The binder, a nanobody, covered a largely helical surface of a nonstructural protein from Microviridae sp., where exposed hydrophobic side chains lay among asparagines and arginines. All structures and binding outcomes described here are computational predictions, and none was measured experimentally.

Target sequence: MLKFMYAIYDQATQAWLEPFCQDTDAAAERQFLNVISNVELMRNAPADFDLYVIGTFSTRDGTISAKETVQKVVNGLSLVQAHNQRIAHENAQVGDVSSVQSGSESRDTTL

Starting nanobody: EVQLVESGGGVVQPGGSLRLSCVASRIDFNLLSMAWYRQTPGNQRDWLATILILDRKIYADSVKGRFTVSRDNAKNTVYLQMNSLRPEDTALYYCRDLDSGYWGQGTLVTVSS

Backbone model:
């Protein structure tokens, strides 16, 4: 089975953090959100960090195939903002009170 | 896969305080965006408070100023601090992981003289 390999790039230090494997970009994004939430440097400056897909890993034989060109998946701040906005919309749809936009508390959304 | 467990419910006098906790049963699954609800018999679940990524917090008007949601990332735990409790706060309190939609089992809070 192939897993995709991801790594977080720190724009401020121009360095890569340790890579990790996930089955999908969505799963990697959730792990990226977890790291952002728990690592103080990323909590304070999520815009400095980008998630990239960098290759594949075979769980059958342990081989790694690097991408010829690493591909940016998402910026850390953009991901947090999109996640929070999506959560607010989904909760409004099930009758939950939510009016959350990044940086906005009150609006036309029914509670 | 993810199991949420509320705790901290109990019996308290009007004007009292309680702190509820919500944890995930799996250490490898972090709580990200979480909300607290409560329910009385025969009624819908009422939303109370939400804590989002980077600790953005939103409250229902009915509890604003009395309830505070918070998080301890090191313990992977979300809290609801309930102050100035009133008899109408008596309910079964639930946490919910907003990304997955899973609910906890609930913890009972009773406010009575």
């Amino acid at each position: 089975m192939l897993k995709f390999m991801y790594a977080i790039y720190d724009q401020a230090t121009q360095a890569w953090l340790e890579p990790f494997c996930q089955d999908t970009d969505a799963a990697a994004e959730r792990q990226f959100l977890n790291v952002i939430s728990n690592v103080e440097l990323m909590r304070n400056a999520p815009a400095d960090f980008d998630l990239y897909v960098i290759g594949t890993f075979s769980t059958r034989d342990g081989t790694i195939s690097a991408k010829e060109t690493v591909q940016k998946v998402v910026n850390g701040l953009s991901l947090v903002q999109a996640h929070n906005q999506r959560i607010a919309h989904e909760n409004a749809q099930v009758g939950d009170v939510s009016s959350v936009q990044s940086g906005s508390e009150s609006r036309d959304t029914t509670l | 896969e993810v199991q949420l467990v509320e705790s901290g419910g109990g019996v308290v006098q009007p004007g009292g305080s309680l702190r509820l906790s919500c944890v995930a049963s799996r250490i490898d699954f972090n709580l990200l965006s979480m909300a607290w609800y409560r329910q009385t018999p025969g009624n819908q679940r009422d939303w109370l408070a939400t804590i989002l990524i980077l600790d953005r917090k939103i409250y229902a008007d009915s509890v604003k100023g009395r309830f505070t949601v918070s998080r301890d990332n090191a313990k992977n735990t979300v809290y609801l601090q309930m102050n100035s409790l009133r008899p109408e706060d008596t309910a079964l309190y639930y946490c919910r992981d907003l990304d997955s939609g899973y609910w906890g089992q609930g913890t009972l809070v009773t406010v009575s003289s």

Residues are numbered sequentially along each chain, without an antibody numbering scheme. All substitutions were in the binder's antigen-binding loops, CDR1, CDR2 and CDR3, and each step was compared with the working design, the best up to that point.

## Step 1: Positions 32, 57 and 98

Leu32Ile, Lys57Leu and Leu98Ile changed one residue in each loop. Leu32 had rested on target Arg30 and Leu98 on target Ile87 and Asn91, while Lys57 had no lasting partner. The variant scored far below the starting design and was dropped. It could not be placed reliably on the target, so no contacts explained the loss.

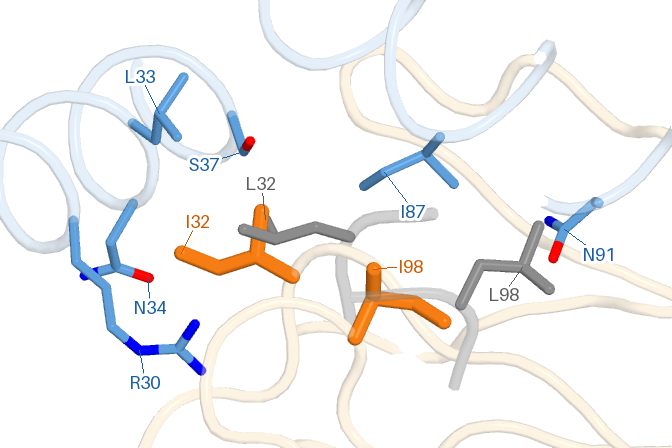
Leu32Ile and Leu98Ile near target Arg30, Ile87 and Asn91, with old side chains gray, new ones orange and target residues blue. The close-ups each come from a single predicted structure, whose polar contacts are dashed; the description keeps to bonds found in a majority of the models.

## Step 2: Position 98

Leu98Pro replaced the CDR3 leucine lying against target Ile87 and Asn91. The predicted effect was positive, and this became the working design. Proline kept the Ile87 contact, and the binder shifted, reaching target Ala88, Val94 and the Asn91 backbone while giving up CDR1 hydrogen bonds to target Asn34 and His83. Proline restricts the backbone, which may have suited this new seating.

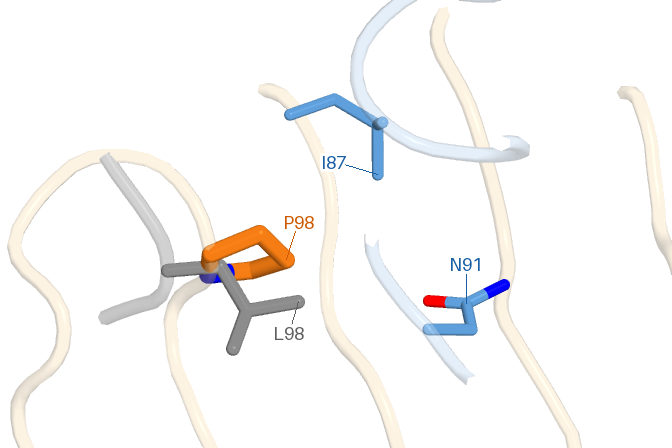
Leu98Pro with target Ile87 and Asn91.

## Step 3: Positions 52, 53 and 55

Leu52Ser, Ile53Met and Asp55Pro all fell in CDR2. Leu52 had covered target Asn84 and Ile87, Ile53 had met target Leu33, Val80, His83 and Asn84, and Asp55 had formed a salt bridge with target Arg43. The calculation strongly disfavored the set, which was discarded. No dependable pose emerged; removing hydrophobic bulk and a charge while constraining the loop was perhaps too much together.

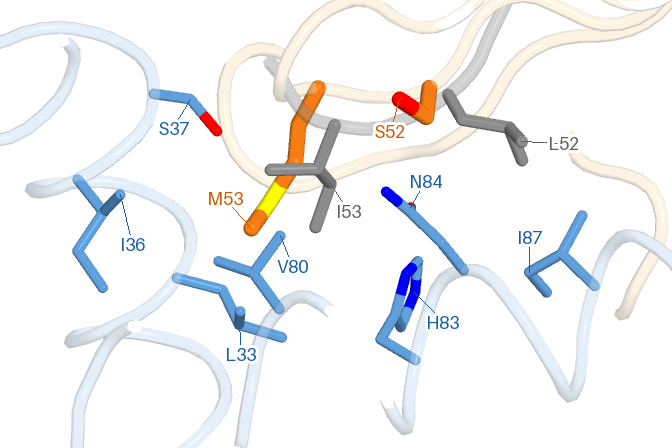
Ile53Met and Leu52Ser laid onto the earlier pose, near target Val80, His83, Asn84 and Ile87.

## Step 4: Positions 56, 96 and 101

Arg56Thr in CDR2 came with Arg96Lys and Gly101Ser in CDR3. Arg56 had grazed target Asn84, Arg96 had leaned on target Val94, and Gly101 had no regular contact. The prediction was essentially unchanged, and the working design stayed. Thr56 still only brushed Asn84, and Lys96 let go of Val94. Binder Ser33 gained contacts with target His83 and Ile87, possibly offsetting losses elsewhere.

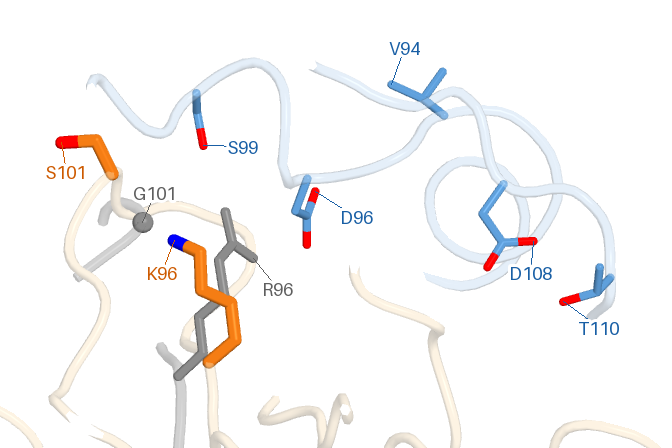
Arg96Lys and Gly101Ser with target Val94, Asp96 and Ser99.

## Step 5: Positions 30, 52 and 53

Asn30Ile in CDR1 joined Leu52Met and Ile53Val. Asn30 had by now only skimmed target Arg30, whereas Leu52 and Ile53 lay along the target helix from Val80 to Ile87. This variant came out ahead in the prediction, and all three substitutions were kept. Ile30 lay against target Asn34 and made a backbone hydrogen bond to Arg30. Met52 retained the leucine's partners, and Val53 lost target Leu33 but kept its backbone bond to Asn84. Binder Leu32 also reached target His83, suggesting a snugger fit, though no single substitution could be credited.

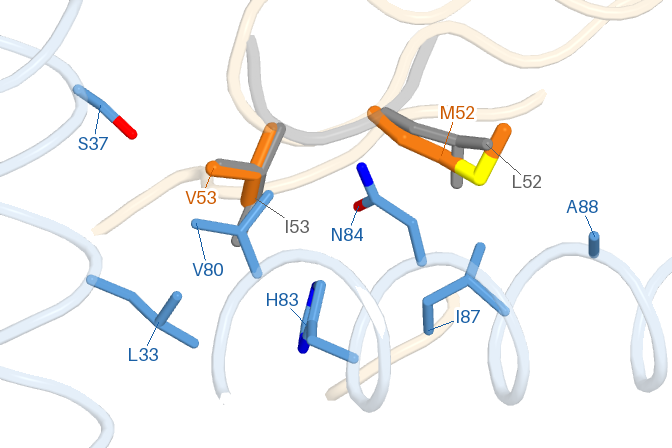
Ile53Val and Leu52Met with target Leu33, Val80, His83, Asn84 and Ile87.

## Step 6: Positions 30, 33 and 54

Ile30Thr, Ser33Ala and Leu54Phe altered residues touching, respectively, target Arg30 and Asn34, Ile87, and Arg43 and Val80. Together they were predicted to be very harmful and were not kept. Thr30 lost the backbone bond and most of its packing, Ala33 stayed on Ile87, and Phe54 spread onto target Ile36 and Pro46. The larger ring may have displaced the binder, or the loosened CDR1 may have been responsible.

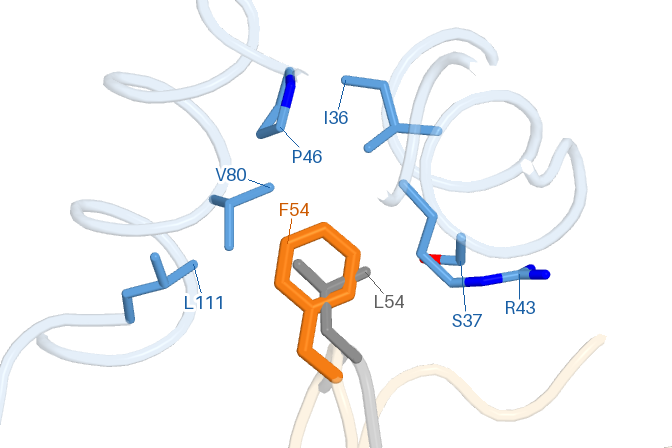
Leu54Phe among target Ile36, Arg43, Pro46 and Val80.

## Step 7: Positions 56 and 102

Arg56Glu reversed a charge at the fringe of target Asn84, and Tyr102Leu changed a CDR3 residue with no stable contact. The calculation favored the pair, which entered the working design. Glu56 formed a hydrogen bond with Asn84, while Leu102 stayed clear. A carboxylate is a good acceptor for an asparagine amide, so the new bond was the likelier cause, although it was not tested separately.

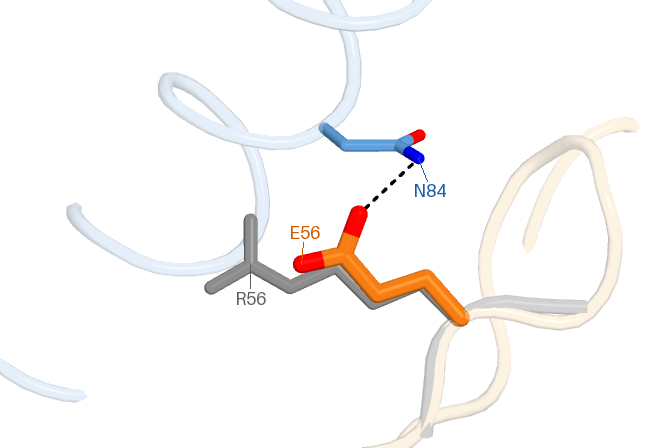
Arg56Glu beside target Asn84, with the old binder laid onto the new pose.

## Step 8: Positions 32, 58 and 98

Leu32Gln, Ile58Asn and Pro98Tyr brought a polar group into each loop. Leu32 had nestled among target Arg30, Leu33, Asn34 and His83, Ile58 had covered target Ala88, and Pro98 target Ile87. The predicted effect was strongly negative, and none was retained. Gln32 hydrogen-bonded to Arg30 and Asn34 but left Leu33 and His83, Asn58 nearly lost Ala88, and Tyr98 added a bond to target Asn91. The new hydrogen bonds apparently did not repay the lost hydrophobic packing.

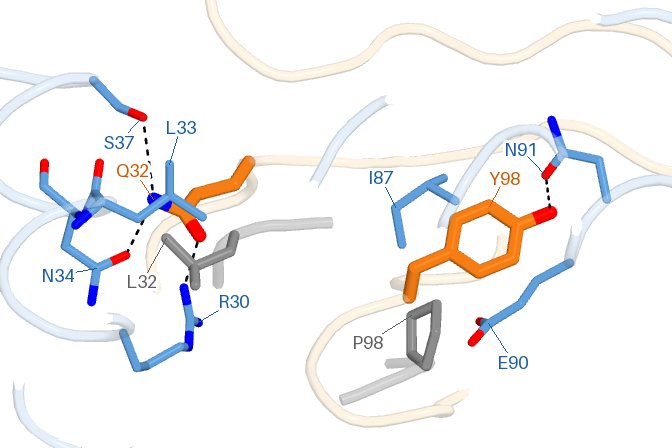
Leu32Gln and Pro98Tyr with target Arg30, Asn34, Ile87 and Asn91.

## Step 9: Positions 33, 52 and 53

Ser33Ala accompanied the reversions Met52Leu and Val53Ile. Ser33 had only brushed target His83 and Ile87, Met52 had spanned target Asn84, Ile87 and Ala88, and Val53 had met target Val80 and Asn84. The variant came out behind in the prediction and was set aside. Ile53 added target Leu33 and His83, but Leu52 missed Ala88, and binder Asp99 lost its salt bridge to target Arg30. The bulkier isoleucine may have nudged the binder from a better position.

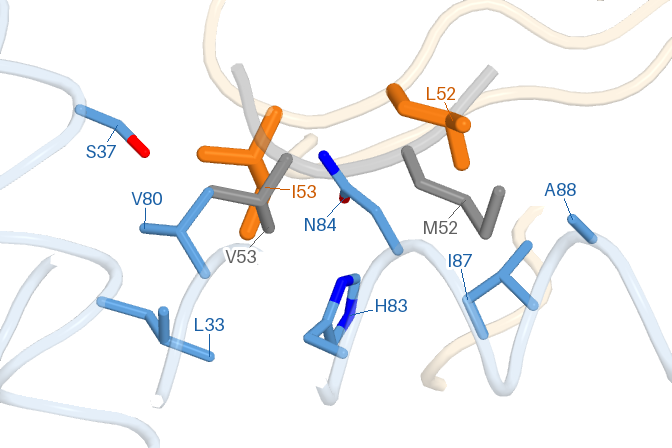
Val53Ile and Met52Leu with target Leu33, Val80, His83, Ile87 and Ala88.

## Step 10: Positions 32 and 54

Leu32Gln was paired with Leu54Met. Leu32 had sat between target Arg30, Leu33, Asn34 and His83, and Leu54 against target Ile36, Arg43 and Val80. The pair scored far below the working design, which was retained. Gln32 held only Arg30, bonding to its backbone, and Met54 traded Ile36 for target Pro46. Either departure from a hydrophobic partner could have been costly.

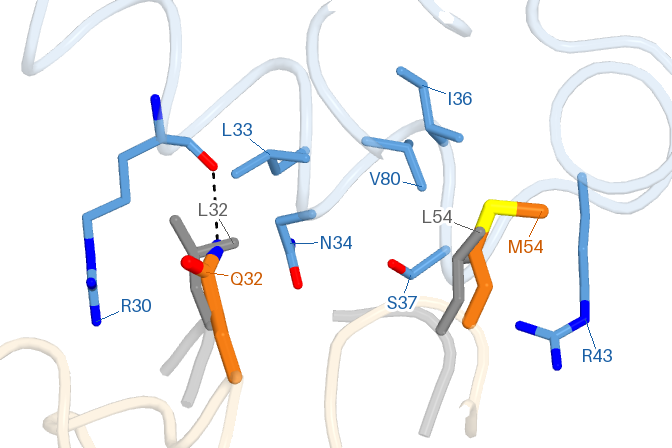
Leu32Gln and Leu54Met with target Arg30, Leu33, Ile36, Arg43 and Val80.

## Step 11: Position 101

Gly101Gln added a side chain where CDR3 had no persistent contact. It was predicted to be harmless but no improvement, and was not adopted. The pose moved, yet glutamine found no partner either, probably because this position lay outside the interface.

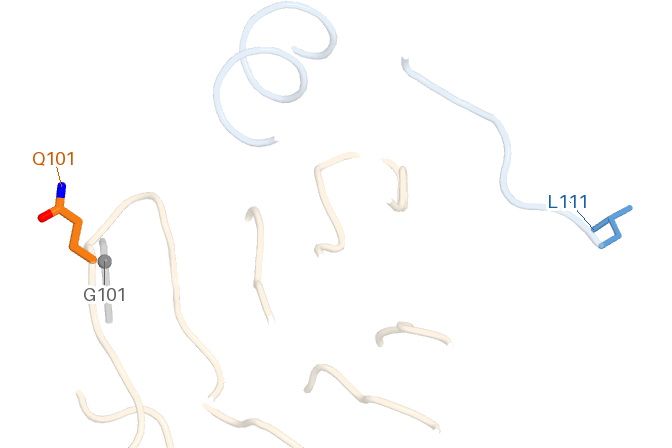
Gly101Gln with target Leu111.

## Step 12: Positions 33, 54 and 55

Ser33Trp, Leu54Trp and Asp55Tyr introduced large aromatic rings. Ser33 had lightly touched target His83 and Ile87, Leu54 had rested on target Ile36, Arg43 and Val80, and Asp55 now just reached Arg43. The variant fell far behind in the prediction and was abandoned. It had no trustworthy pose; crowding was a plausible cause, but no contacts were available to confirm it.

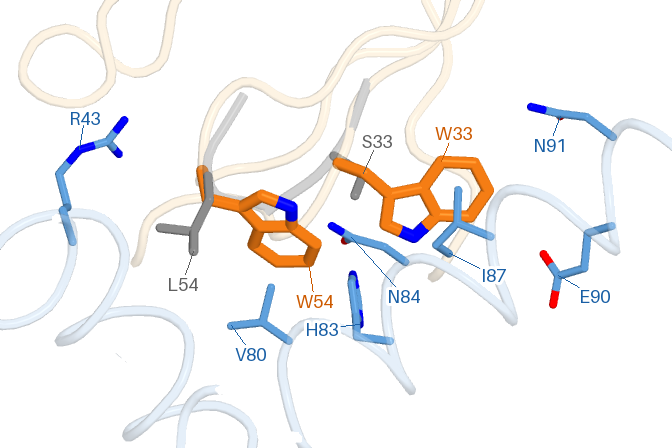
Leu54Trp and Ser33Trp laid onto the earlier pose, near target Arg43, Val80, His83 and Ile87.

## Step 13: Positions 53 and 54

Val53Leu and Leu54His changed the neighbors sharing target Val80, with Val53 also bonded to target Asn84 and Leu54 touching target Ile36 and Arg43. The calculation heavily disfavored them, and both were dropped. Leu53 kept the valine's contacts and added target His83, but His54 exchanged all the leucine's partners for target Pro46. A polar ring probably suited this hydrophobic patch poorly, though Leu53 may have contributed.

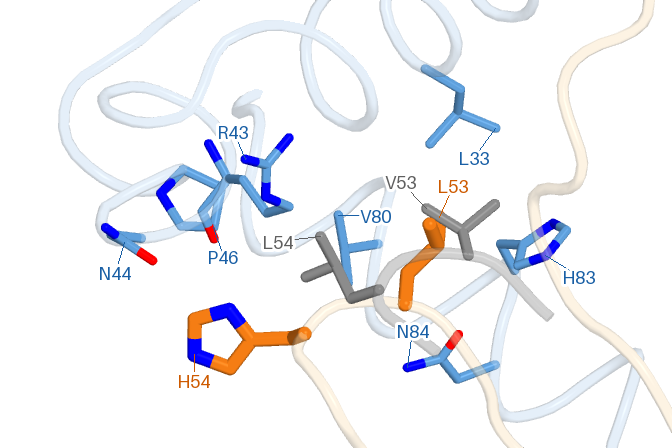
Val53Leu and Leu54His with target Arg43, Pro46, Val80 and His83.

## Step 14: Positions 98 and 101

Pro98Glu and Gly101Asp added acids to CDR3, where Pro98 had lain on target Ile87 and Gly101 had been free. The variant scored about level with the working design and did not replace it. Glu98 still touched Ile87 and hydrogen-bonded to target Asn91, while Asp101 found no partner. Proline therefore seemed replaceable, with the new bond perhaps compensating for lost rigidity.

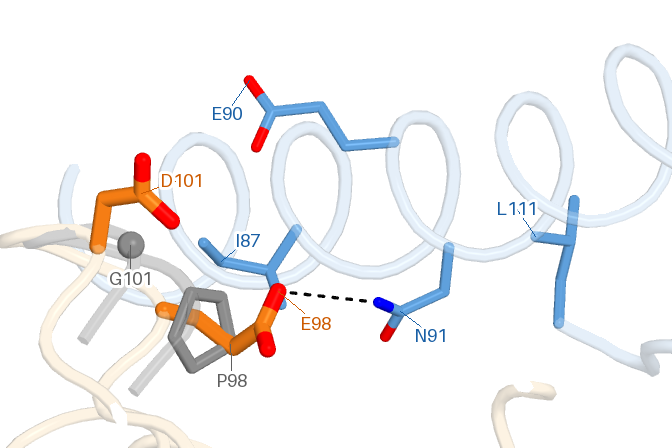
Pro98Glu and Gly101Asp with target Ile87, Glu90, Asn91 and Leu111.

## Step 15: Position 32

Leu32His alone replaced the leucine set among target Arg30, Leu33, Asn34 and His83. Its predicted effect was sharply negative, so leucine stayed. His32 kept most of those partners and bonded to the Asn34 backbone, but it lost His83, and binder Asp99 parted from target Arg86. With the isoleucine and glutamine variants, this suggested that the site needed leucine's shape as well as its hydrophobicity.

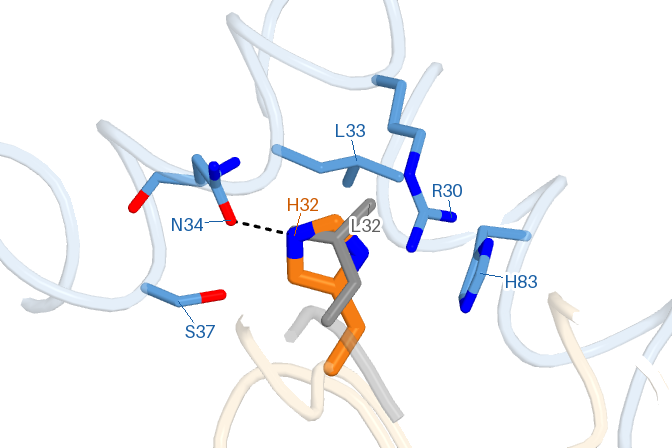
Leu32His among target Arg30, Leu33, Asn34 and His83.

## Step 16: Positions 99 and 101

Asp99Gly and Gly101Ser were made together. Asp99 had formed salt bridges with target Arg30 and Arg86, while Gly101 had no lasting contact of its own. The pair was predicted to be harmful and was not carried forward. Neither new residue engaged the target. Since changes at position 101 had been tolerated before, losing the charge pairing was the probable cause.

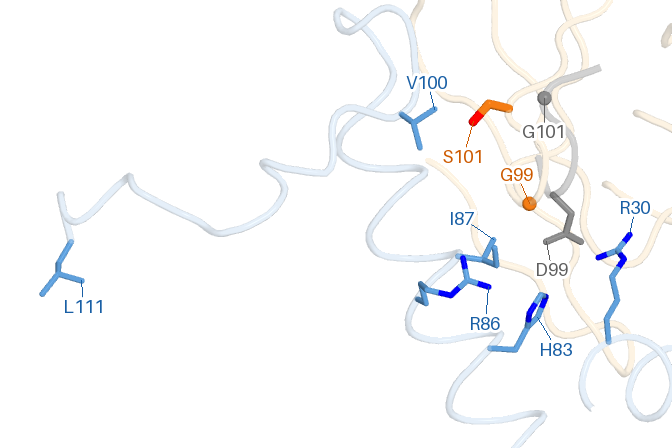
Asp99Gly and Gly101Ser with target Arg30, His83 and Arg86.

## Step 17: Position 52

Met52Phe put a ring where methionine had stretched across target Asn84, Ile87 and Ala88. It scored below the working design, so methionine remained. Phe52 missed Ala88, binder Val53 left target Val80, and both Val53 and Glu56 lost their hydrogen bonds to Asn84. The rigid ring seemed to pry CDR2 from a helix that flexible methionine could follow.

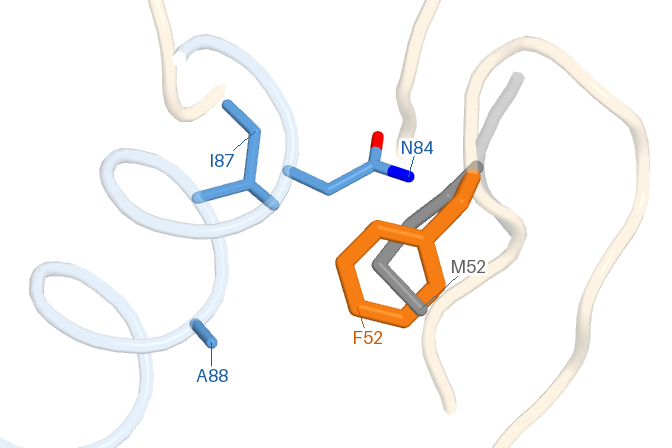
Met52Phe with target Asn84, Ile87 and Ala88, the old binder laid onto the new pose.

## Step 18: Positions 52 and 53

Met52Leu and Val53Ile were applied without Ser33Ala, replacing the residues that covered target Val80, Asn84, Ile87 and Ala88. The calculation disfavored the pair, and the working design stood. Leu52 again missed Ala88, Ile53 again reached target Leu33 and His83, and binder Glu56 lost its bond to Asn84. The reversions thus sufficed for a predicted loss, perhaps by unseating the loop, though their separate shares remained unknown.

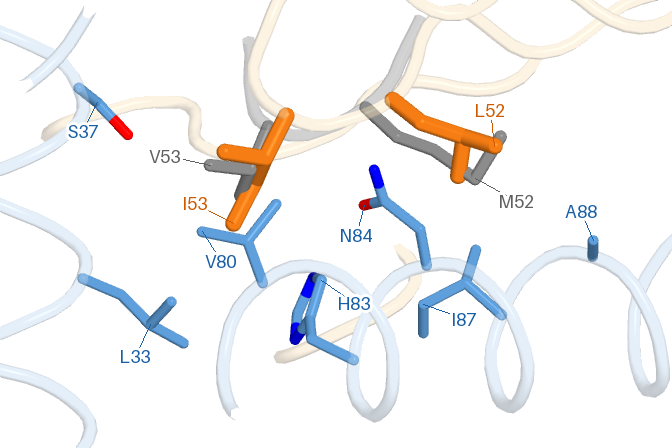
Val53Ile and Met52Leu with target Leu33, Val80, His83, Asn84 and Ala88.

## The final design

The best design came from step 7 and carried Asn30Ile, Leu52Met, Ile53Val, Arg56Glu, Leu98Pro and Tyr102Leu. It came out far ahead of the start in the prediction, although its modelled interface was only moderately confident.

Final nanobody: EVQLVESGGGVVQPGGSLRLSCVASRIDFILLSMAWYRQTPGNQRDWLATIMVLDEKIYADSVKGRFTVSRDNAKNTVYLQMNSLRPEDTALYYCRDPDSGLWGQGTLVTVSS

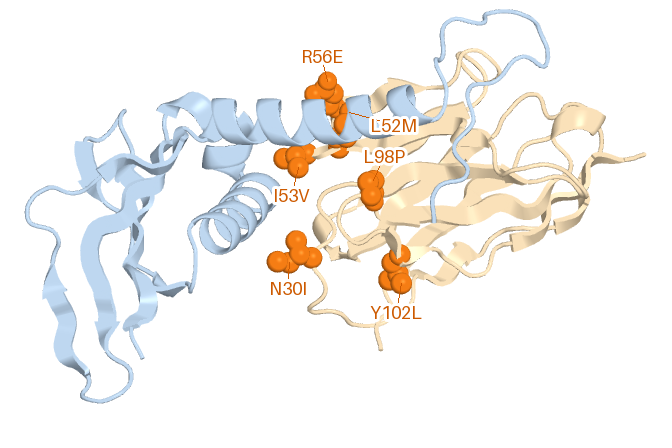
The final complex, with the target pale blue, the binder pale orange and side chains that differ from the start as orange spheres.

The predictions favored compact or flexible hydrophobic side chains against the target helices. In CDR1, that meant Leu32 between target Leu33 and His83, with Ile30 on target Asn34. In CDR2, it meant Met52 across target Asn84, Ile87 and Ala88, Val53 on target Val80, Leu54 against target Ile36, Arg43 and Val80, and Ile58 on Ala88. Support was firmest for Leu32 and Met52, which were tested singly.

Acids were favored where they had partners: Asp99 between target Arg30 and Arg86, and probably Glu56 at target Asn84. Position 98 could cover target Ile87 with proline or glutamate, and position 101 was permissive. The calculations argued against polar residues at position 32, phenylalanine at 52, removing the acid at 99 and, less directly, aromatic rings at 54. Extra hydrogen bonds were not predicted to pay when they came at the cost of hydrophobic fit.